Researcher: This site asks a binder to do two jobs at once. Part of it is positively charged, with arginines and a lysine that need acidic partners. Close by are a phenylalanine, an isoleucine and a glycine, which offer greasy or flat surface. Between them lie threonines, amides and exposed backbone that want hydrogen bonds. How does one small helical protein serve all of that?

Modeller: The target is the PTS transporter subunit EIIB from Streptococcus, part of a bacterial sugar-uptake system. Everything here is computed, not measured: a structure prediction model supplies the poses, and its confidence in the interface is the basis for judging each change.

Target sequence: MASNTEIAKQVINAIGGASNVRSVAHCATRLRVMVKDETVIDKNTVENIEKVQGAFFNSGQYQIIFGTGTVNKIYDEVVAQGLTTTSNSDQKAAAATQGTAYQRAIRTF

Starting binder sequence: SSSSSSSLAKILAKEAKEMIEIFKKQGGQRAKEIVEELAKKFKSSDAKELIEVMNEFDDAMFDLLKEEG

The predicted pose of the binder on its target:
């Protein structure tokens, strides 16, 4: 059985490593990750990591369901590994801004 | 992947059961109202809708637990 430290390392590796992570937040049951490059994420590997109940993209975030309690412990291990973390509300605001087509169009032109 | 909507519904049902159990342990009127609303939405939504529904209840539970903790 893998420790929470090992599980967190497996998640980080499967999502492209720490360099691919913009921020990590969590909610009551889900770890929420914003990444730089979604195509690097090995979704099959993530879904097969111990204690992961499911994982999917939603609202500009890669969301990994760990369940209550476990998600807190995995988040703590992510913090210990030095990844950028943020509050849930700040991450949602960043995700909404990143997905705004108007702002992207202005920047492109 | 091959039976994604059926498998997704089972994943989300498990998540909902965990939320319900925790809200029952917390007690209180808001927790009971949230459990009832969750049960209604879960019963009336398909699997794709449930991703968003459960995302919203996850946020609500997190906020409630912070107030209770």
């Amino acid at each position: 059985m893998a420790s929470n430290t090992e599980i967190a390392k497996q998640v980080i590796n499967a999502i492209g490593g720490a360099s691919n992570v913009r921020s990590v937040a969590h909610c009551a049951t889900r770890l929420r990750v914003m990444v730089k490059d979604e195509t690097v994420i090995d979704k099959n590997t993530v879904e097969n990591i111990e204690k992961v109940q499911g994982a999917f993209f939603n609202s500009g975030q890669y969301q990994i369901i760990f369940g209550t309690g476990t998600v807190n412990k995995i988040y703590d291990e992510v913090v210990a590994q030095g990844l950028t973390t943020t509050s849930n509300s700040d991450q949602k605001a960043a995700a909404a801004t990143q997905g705004t087509a108007y702002q992207r169009a202005i920047r492109t032109f | 992947s091959s039976s994604s909507s059926s498998s997704l519904a089972k994943i989300l049902a498990k998540e909902a059961k965990e939320m319900i159990e925790i809200f029952k342990k917390q007690g209180g009127q808001r927790a009971k109202e949230i459990v009832e609303e969750l049960a209604k939405k879960f019963k009336s939504s398909d699997a794709k809708e449930l991703i968003e529904v459960m995302n919203e209840f996850d946020d609500a539970m997190f906020d409630l637990l912070k107030e209770e903790g």

The binder is a 69-residue minibinder that touches the target through helices 1 and 3. On helix 1, Leu8, Ile11 and Leu12 cover the target's Phe56 and Gly54, while Glu15 pairs with Arg30 and Thr29. On helix 3, Asp58 and Asp59 face Arg32, Asn55 bonds to Arg32 and Gln63, and Phe62 lies over His26, Cys27 and Ala28.

Researcher: The first variant combines K14Q, E15I and E18R on helix 1 with I51V on helix 3. In the parent sequence, Lys14 rests on the target's Gln53, Glu18 grazes Gln53, Gly67 and Thr68, and Ile51 covers Phe56 and Asn58. What happens?

Modeller: It is a far poorer predicted binder, so the parent sequence stays. The model no longer places the complex with confidence, which leaves no new contacts to read. One likely contributor is E15I, since isoleucine cannot form the salt bridge that Glu15 makes with the target's Arg30. The four changes came together, though, so none can be singled out.

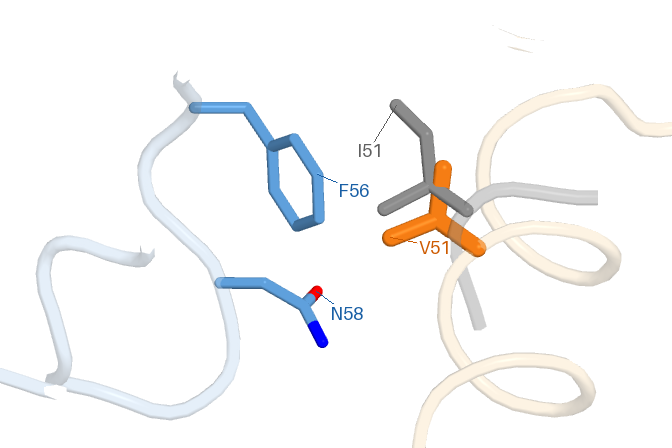
I51V beside the target's Phe56 and Asn58, with the old side chain in gray, the new one in orange and the target's residues in blue. Dashes in these pictures mark polar contacts in a single prediction; the text follows the consensus of the predictions, so the two can differ.

Researcher: Next come K14Y on helix 1 and M54W, D58Y and F62I on helix 3. Met54 only skims the target's Arg30, but Asp58 is busy: it bridges to Arg32 and bonds to Thr29 and to the backbone of Ala28 and Thr29.

Modeller: This variant is also a far poorer predicted binder, again without a trustworthy pose. D58Y probably hurts, because tyrosine has no negative charge to offer Arg32. The other three changes may share the blame, and the parent sequence is unchanged.

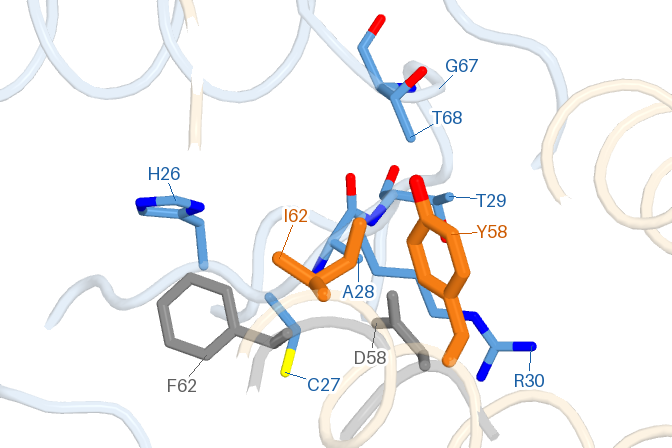
D58Y and F62I laid onto the earlier design's pose, near the target's His26, Cys27, Ala28, Thr29 and Arg30.

Researcher: Now a single change, N55L, in the middle of helix 3. Asn55 hydrogen-bonds to the target's Arg32 and Gln63. Could a greasy side chain do as well there?

Modeller: The prediction says no: N55L alone makes a far poorer predicted binder, and the model loses its confident placement. The likely reason is polarity, as leucine's side chain cannot hydrogen-bond to Arg32 or Gln63. Asn55 stays.

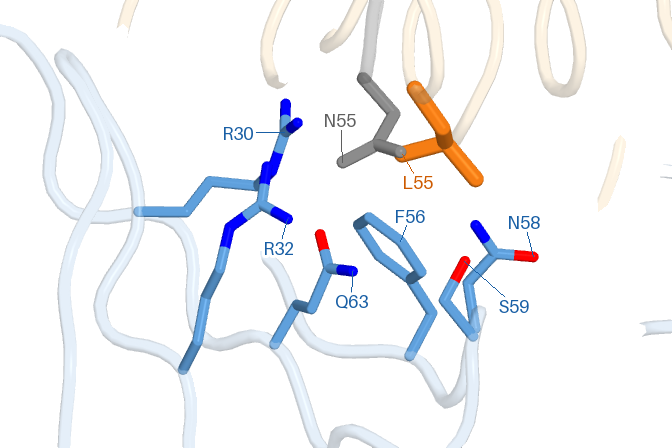
N55L near the target's Arg32, Asn58 and Gln63.

Researcher: And E15Y by itself? Glu15 sits midway along helix 1, bridging to the target's Arg30, bonding to Thr29 and lying against Thr29 and Ile65.

Modeller: A far poorer predicted binder results from that one change, with no reliable pose. Tyrosine is bulkier and uncharged, so the loss of the acid facing Arg30 is a reasonable explanation. The parent sequence keeps Glu15.

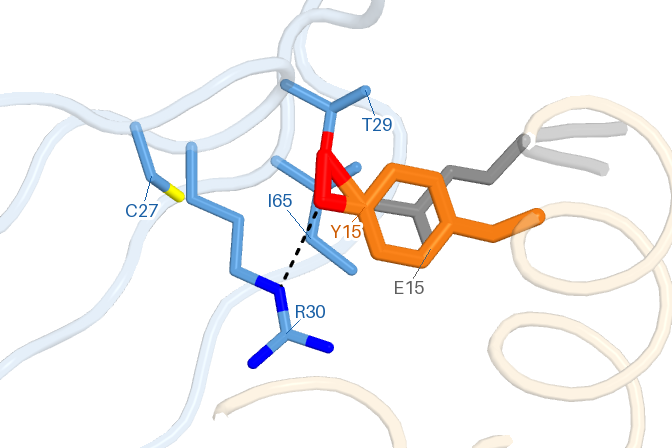
E15Y near the target's Thr29, Arg30 and Ile65.

Researcher: One turn further along helix 1, E18D keeps the charge but shortens the side chain. Glu18 has only slight contact with the target's Gln53, Gly67 and Thr68.

Modeller: E18D is about an equal predicted binder, so it is not carried forward. Asp18 has no lasting contact with the target, perhaps because it is shorter. Asp59 also stops touching Cys27. Little was resting on position 18 to begin with, which fits the small effect.

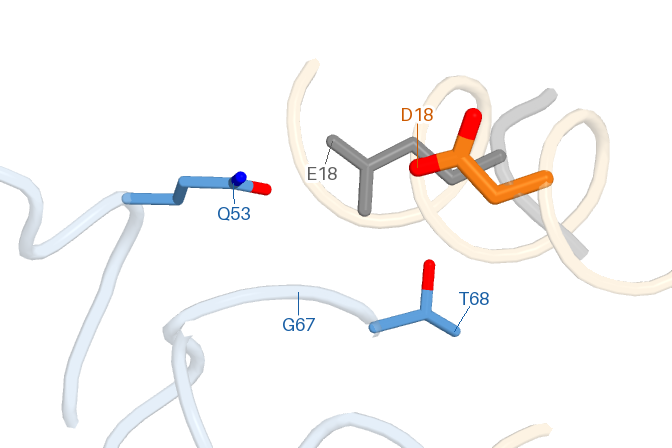
E18D near the target's Gln53, Gly67 and Thr68.

Researcher: Then L12I and E18K on helix 1, with D59L on helix 3. Leu12 covers the target's Phe56. Asp59 bridges to Arg32 and Lys92, bonds to Asn88 and touches Cys27.

Modeller: Together they give a poorer predicted binder, and the parent sequence stands. Ile12 leaves Phe56 and only brushes Ile65, while Lys18 finds no stable partner. Leu59 does lie against Arg32, Asn88 and Lys92, but a neutral, greasy side chain cannot replace the salt bridges, which may be part of the cost. The three effects cannot be separated.

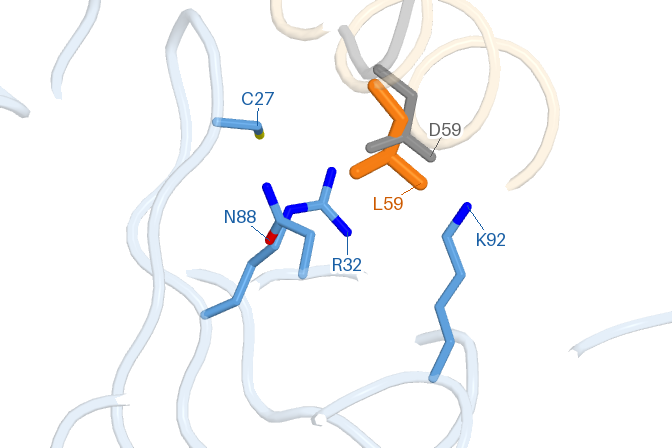
D59L near the target's Cys27, Arg32, Asn88 and Lys92.

Researcher: What about L8I near the start of helix 1, with M54E and D59H on helix 3? Leu8 is another residue that covers the target's Phe56.

Modeller: That variant is a far poorer predicted binder, and the model cannot settle on a pose. Histidine lacks aspartate's negative charge, so D59H plausibly weakens the pairing with the target's Arg32 and Lys92. L8I and M54E remain untested on their own, and nothing is carried forward.

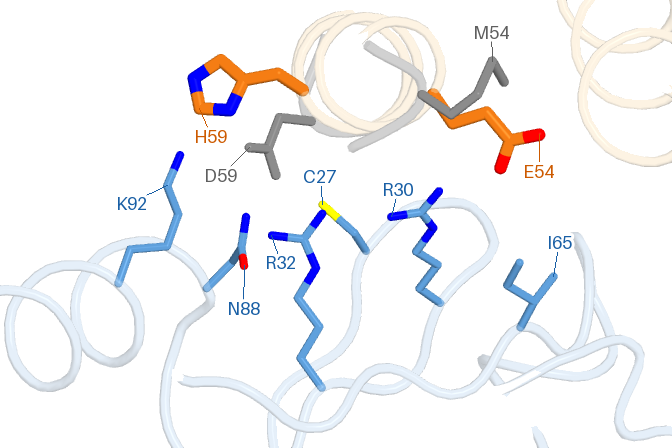
D59H and M54E laid onto the earlier design's pose, near the target's Arg30, Arg32, Asn88 and Lys92.

Researcher: Back to position 18, this time with E18Q alone. It is about the same size as glutamate, but neutral.

Modeller: It comes out level with the parent sequence as a predicted binder, so Glu18 remains. The contacts look richer: Gln18 bonds to the target's Gln53 and to the backbone of Thr68. Against that, Asp59 loses its touch on Cys27. The contacts do not show why the new bonds bring no predicted gain.

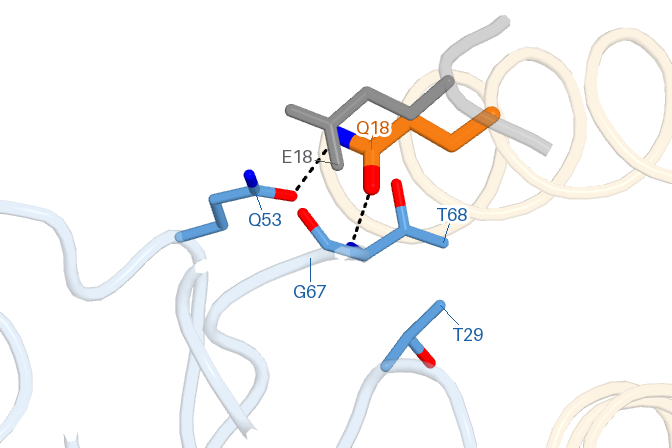
E18Q near the target's Gln53, Gly67 and Thr68.

Researcher: Position 55 again, with N55D: nearly the same shape as asparagine, plus a negative charge.

Modeller: N55D is a better predicted binder and becomes part of the parent sequence. Asp55 forms salt bridges with the target's Arg32 and Lys92, and hydrogen bonds to Asn58, Ser59 and Gln63. Its own backbone also bonds to Arg32. Asp59 gives up its salt bridges to the same two residues, so the charge pairing partly moves from one aspartate to another. The added charge facing two basic residues is the likely source of the gain.

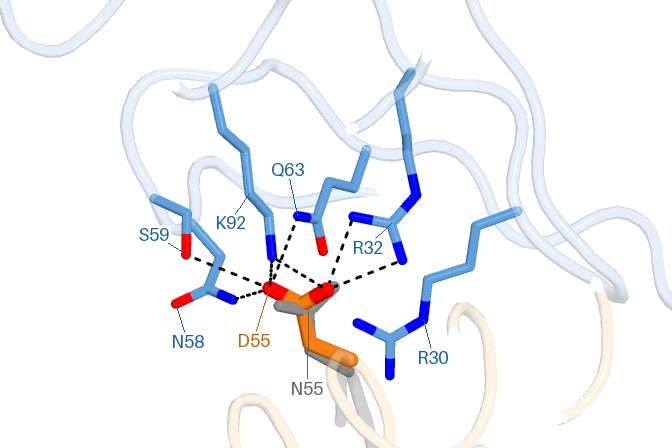
N55D near the target's Arg32, Asn58, Ser59, Gln63 and Lys92.

Researcher: On that new parent sequence, K14R goes in on helix 1, with K48E and D58N on helix 3. Lys48 has no lasting contact with the target.

Modeller: The trio is a poorer predicted binder and is dropped. Arg14 still lies on the target's Gln53, and Glu48 touches nothing steadily. Asn58 keeps its bonds to Thr29 and to the backbone of Ala28 and Thr29, but loses the salt bridge to Arg32. That missing charge is a plausible cause, though the changes arrived together. Asp55 also loses its bond to Gln63 and its backbone bond to Arg32.

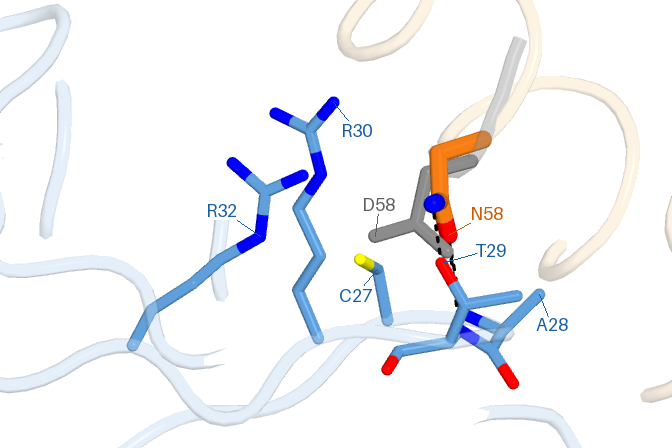
D58N near the target's Cys27, Ala28, Thr29, Arg30 and Arg32.

Researcher: Three acids change at once in the next variant: E15N on helix 1, D58Y and D59N on helix 3.

Modeller: It is a far poorer predicted binder, with the complex no longer confidently placed. Removing three negative charges from a surface that faces arginines and a lysine is the simplest explanation. How much each change contributes is unknown, and the parent sequence keeps all three acids.

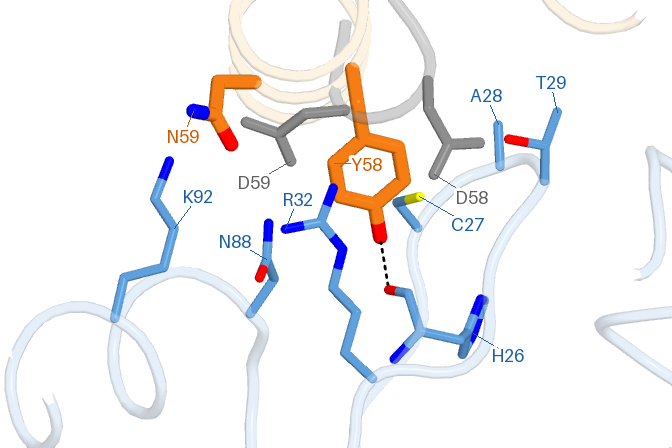
D58Y and D59N near the target's Cys27, Thr29, Arg32, Asn88 and Lys92.

Researcher: F62L, alone, near the end of helix 3? Phe62 lies over the target's His26, Cys27 and Ala28.

Modeller: F62L gives a poorer predicted binder, so Phe62 stays. Leu62 still covers Cys27 and Ala28 but no longer reaches His26, perhaps because it is smaller and lacks the aromatic ring. Elsewhere, Ile51 and Asp55 lose backbone bonds to Arg30 and Arg32, and Asp55 loses its bond to Asn58. Asp59 regains a salt bridge to Lys92, which evidently does not make up for the rest.

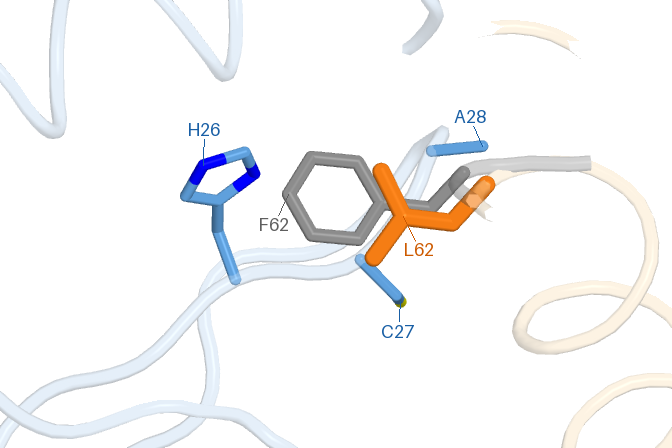
F62L near the target's His26, Cys27 and Ala28.

Researcher: Now S7K at the start of helix 1, with E52Q and M61L on helix 3. Ser7 has no stable contact, Glu52 skims the target's Asn58, and Met61 rests on Ala28.

Modeller: This one is a better predicted binder, and all three changes join the parent sequence. Gln52 bonds to the target's Asn58 and Ser59, a sensible match of amide with polar groups. Leu61 still covers Ala28, Lys7 touches nothing steadily, and Asp58 gains a bond to the backbone of Arg30. The credit belongs to the set, since no variant separates its members.

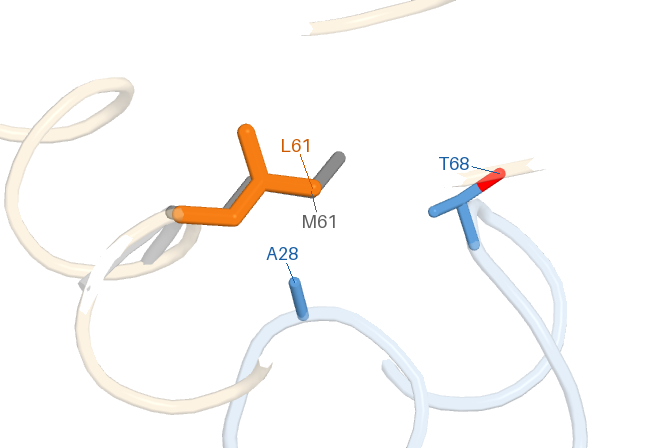
M61L near the target's Ala28 and Thr68.

Researcher: Next, K14R on helix 1, F42Y on helix 2, D59N on helix 3 and G69N in the tail. Only positions 14 and 59 touch the target.

Modeller: The group makes a better predicted binder, and all four changes carry forward. The listed contacts barely move: Arg14 stays on the target's Gln53, and Asn59 still touches Cys27 and bonds to Asn88. The contacts therefore do not explain the gain. They do suggest why D59N is tolerable here, as Asp59 had no salt bridge left to lose in this parent sequence.

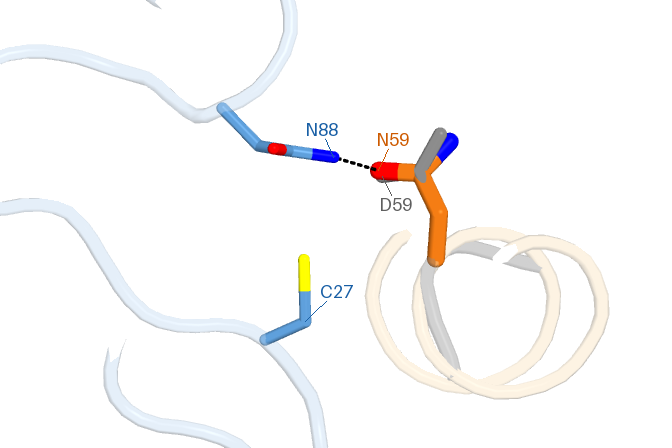
D59N near the target's Cys27 and Asn88.

Researcher: Does restoring the acid at 59 help if its neighbours change? The variant is D58N, N59D and F62L, all on helix 3.

Modeller: It is a far poorer predicted binder, and the parent sequence is kept. Asp59 regains a salt bridge to the target's Lys92, but Asn58 loses the one to Arg32, which may matter more. Leu62 keeps its three neighbours. Met19 leaves Thr29, Ile51 loses its backbone bond to Arg30, and Gln52 loses Ser59. This mixture cannot say what N59D does alone.

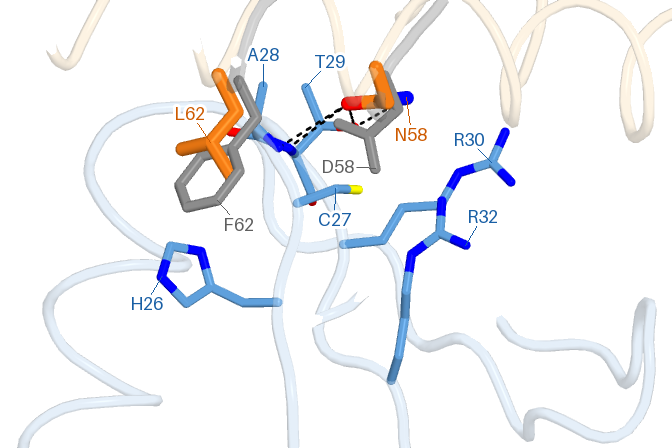
D58N and F62L near the target's His26, Cys27, Ala28, Thr29 and Arg32.

Researcher: And D58N with F62L again, but with I11V on helix 1 as the third change? Ile11 lies against the target's Gln53 and Gly54.

Modeller: That is a far poorer predicted binder too. Val11 keeps Gln53 but swaps Gly54 for Ile65. Leu62 moves off His26, Cys27 and Ala28 and onto Asn88, while Asn58 again lacks the Arg32 salt bridge. Gln52 loses both its bonds, and Asp55 gains Ser59 but loses its backbone bond to Arg32. The lost charge at 58 is a likely factor, not a proven sole cause. No change is kept.

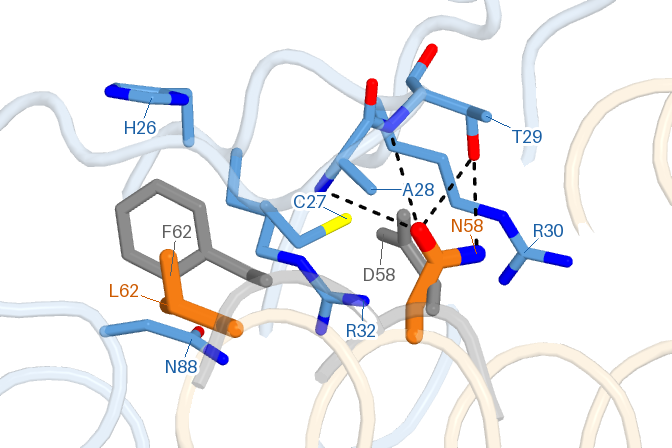
D58N and F62L near the target's His26, Cys27, Ala28, Arg32 and Asn88.

Researcher: Then separate them. What does F62L do alone in the current parent sequence?

Modeller: On its own it is a far poorer predicted binder, so Phe62 stays. Yet Leu62 still touches the target's His26, Cys27 and Ala28, and the only listed loss is Asp55's bond to Asn58. Leucine's smaller, non-aromatic side chain may fill the spot less well, but the contacts do not account for so large a drop.

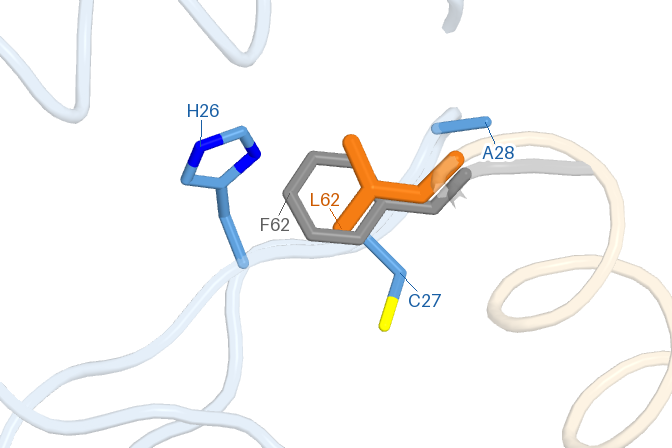
F62L near the target's His26, Cys27 and Ala28.

Researcher: And D58N alone?

Modeller: Also a far poorer predicted binder, and Asp58 stays. Asn58 keeps its hydrogen bonds to Thr29 and to the backbone of Ala28 and Thr29, but loses the salt bridge to Arg32 and its contact with Ala28, Thr29 and Arg30 side by side. The charge is the clearest difference between two side chains of such similar size. Met19, Ile51 and Gln52 each lose a contact as well.

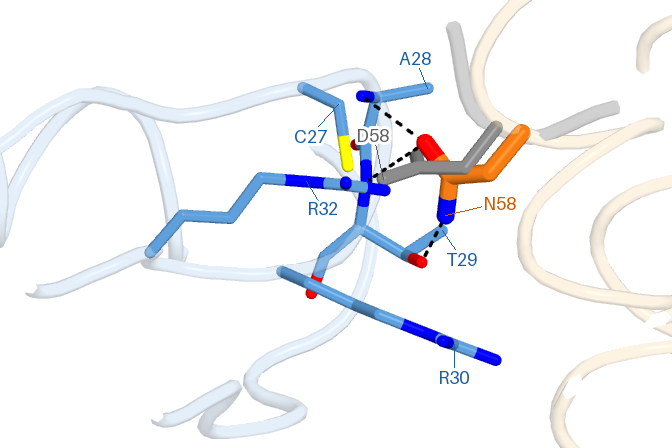
D58N near the target's Cys27, Ala28, Thr29, Arg30 and Arg32.

Researcher: So which sequence ends up best?

Modeller: The parent sequence from the K14R, F42Y, D59N and G69N variant. It also carries N55D, S7K, E52Q and M61L, and is a far better predicted binder than the starting design.

Final binder sequence: SSSSSSKLAKILAREAKEMIEIFKKQGGQRAKEIVEELAKKYKSSDAKELIQVMDEFDNALFDLLKEEN

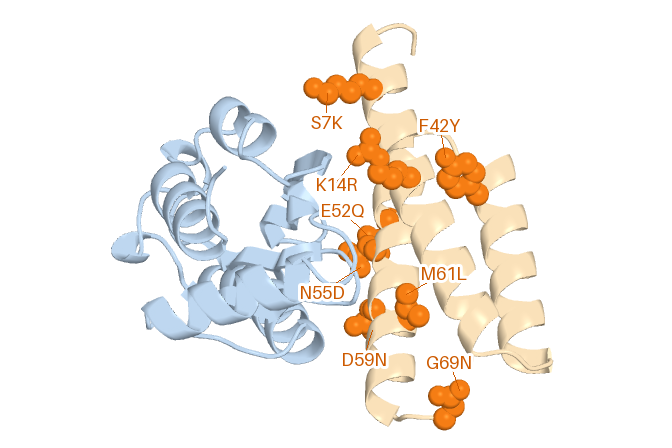
The whole final complex, with the target in pale blue, the binder in pale orange and the side chains that differ from the start as orange spheres.

Researcher: What does this target want from a binder, then?

Modeller: The predictions favor acids on the charged side. Position 58 wants aspartate, facing the target's Arg32 and Thr29; asparagine alone is much poorer. Position 55 also favors aspartate, near Arg32 and Lys92, with asparagine behind it and leucine far behind. Position 15 favors glutamate, beside Arg30 and Thr29, and tyrosine alone fails there.

Not every contact needs a charge. Asparagine at 59 sits in the best design, bonded to Asn88, though its own effect is never isolated. Position 18 accepts glutamate, aspartate or glutamine about equally in the starting design.

For the greasy part, position 62 wants phenylalanine over His26, Cys27 and Ala28, since leucine alone is poorer in both parents tried. Leu8, Ile11 and Ile51 cover the Phe56 and Gly54 region in the final model; changes there appear only in poorer groups, so keeping them is prudent, not proven. Gln52 and Leu61 come with a gain, but share the credit.

What the predictions warn against is trading a paired acid for a neutral or bulky side chain, or trimming Phe62, even when many of the contacts seem to survive. Whether the final design really binds is still unknown.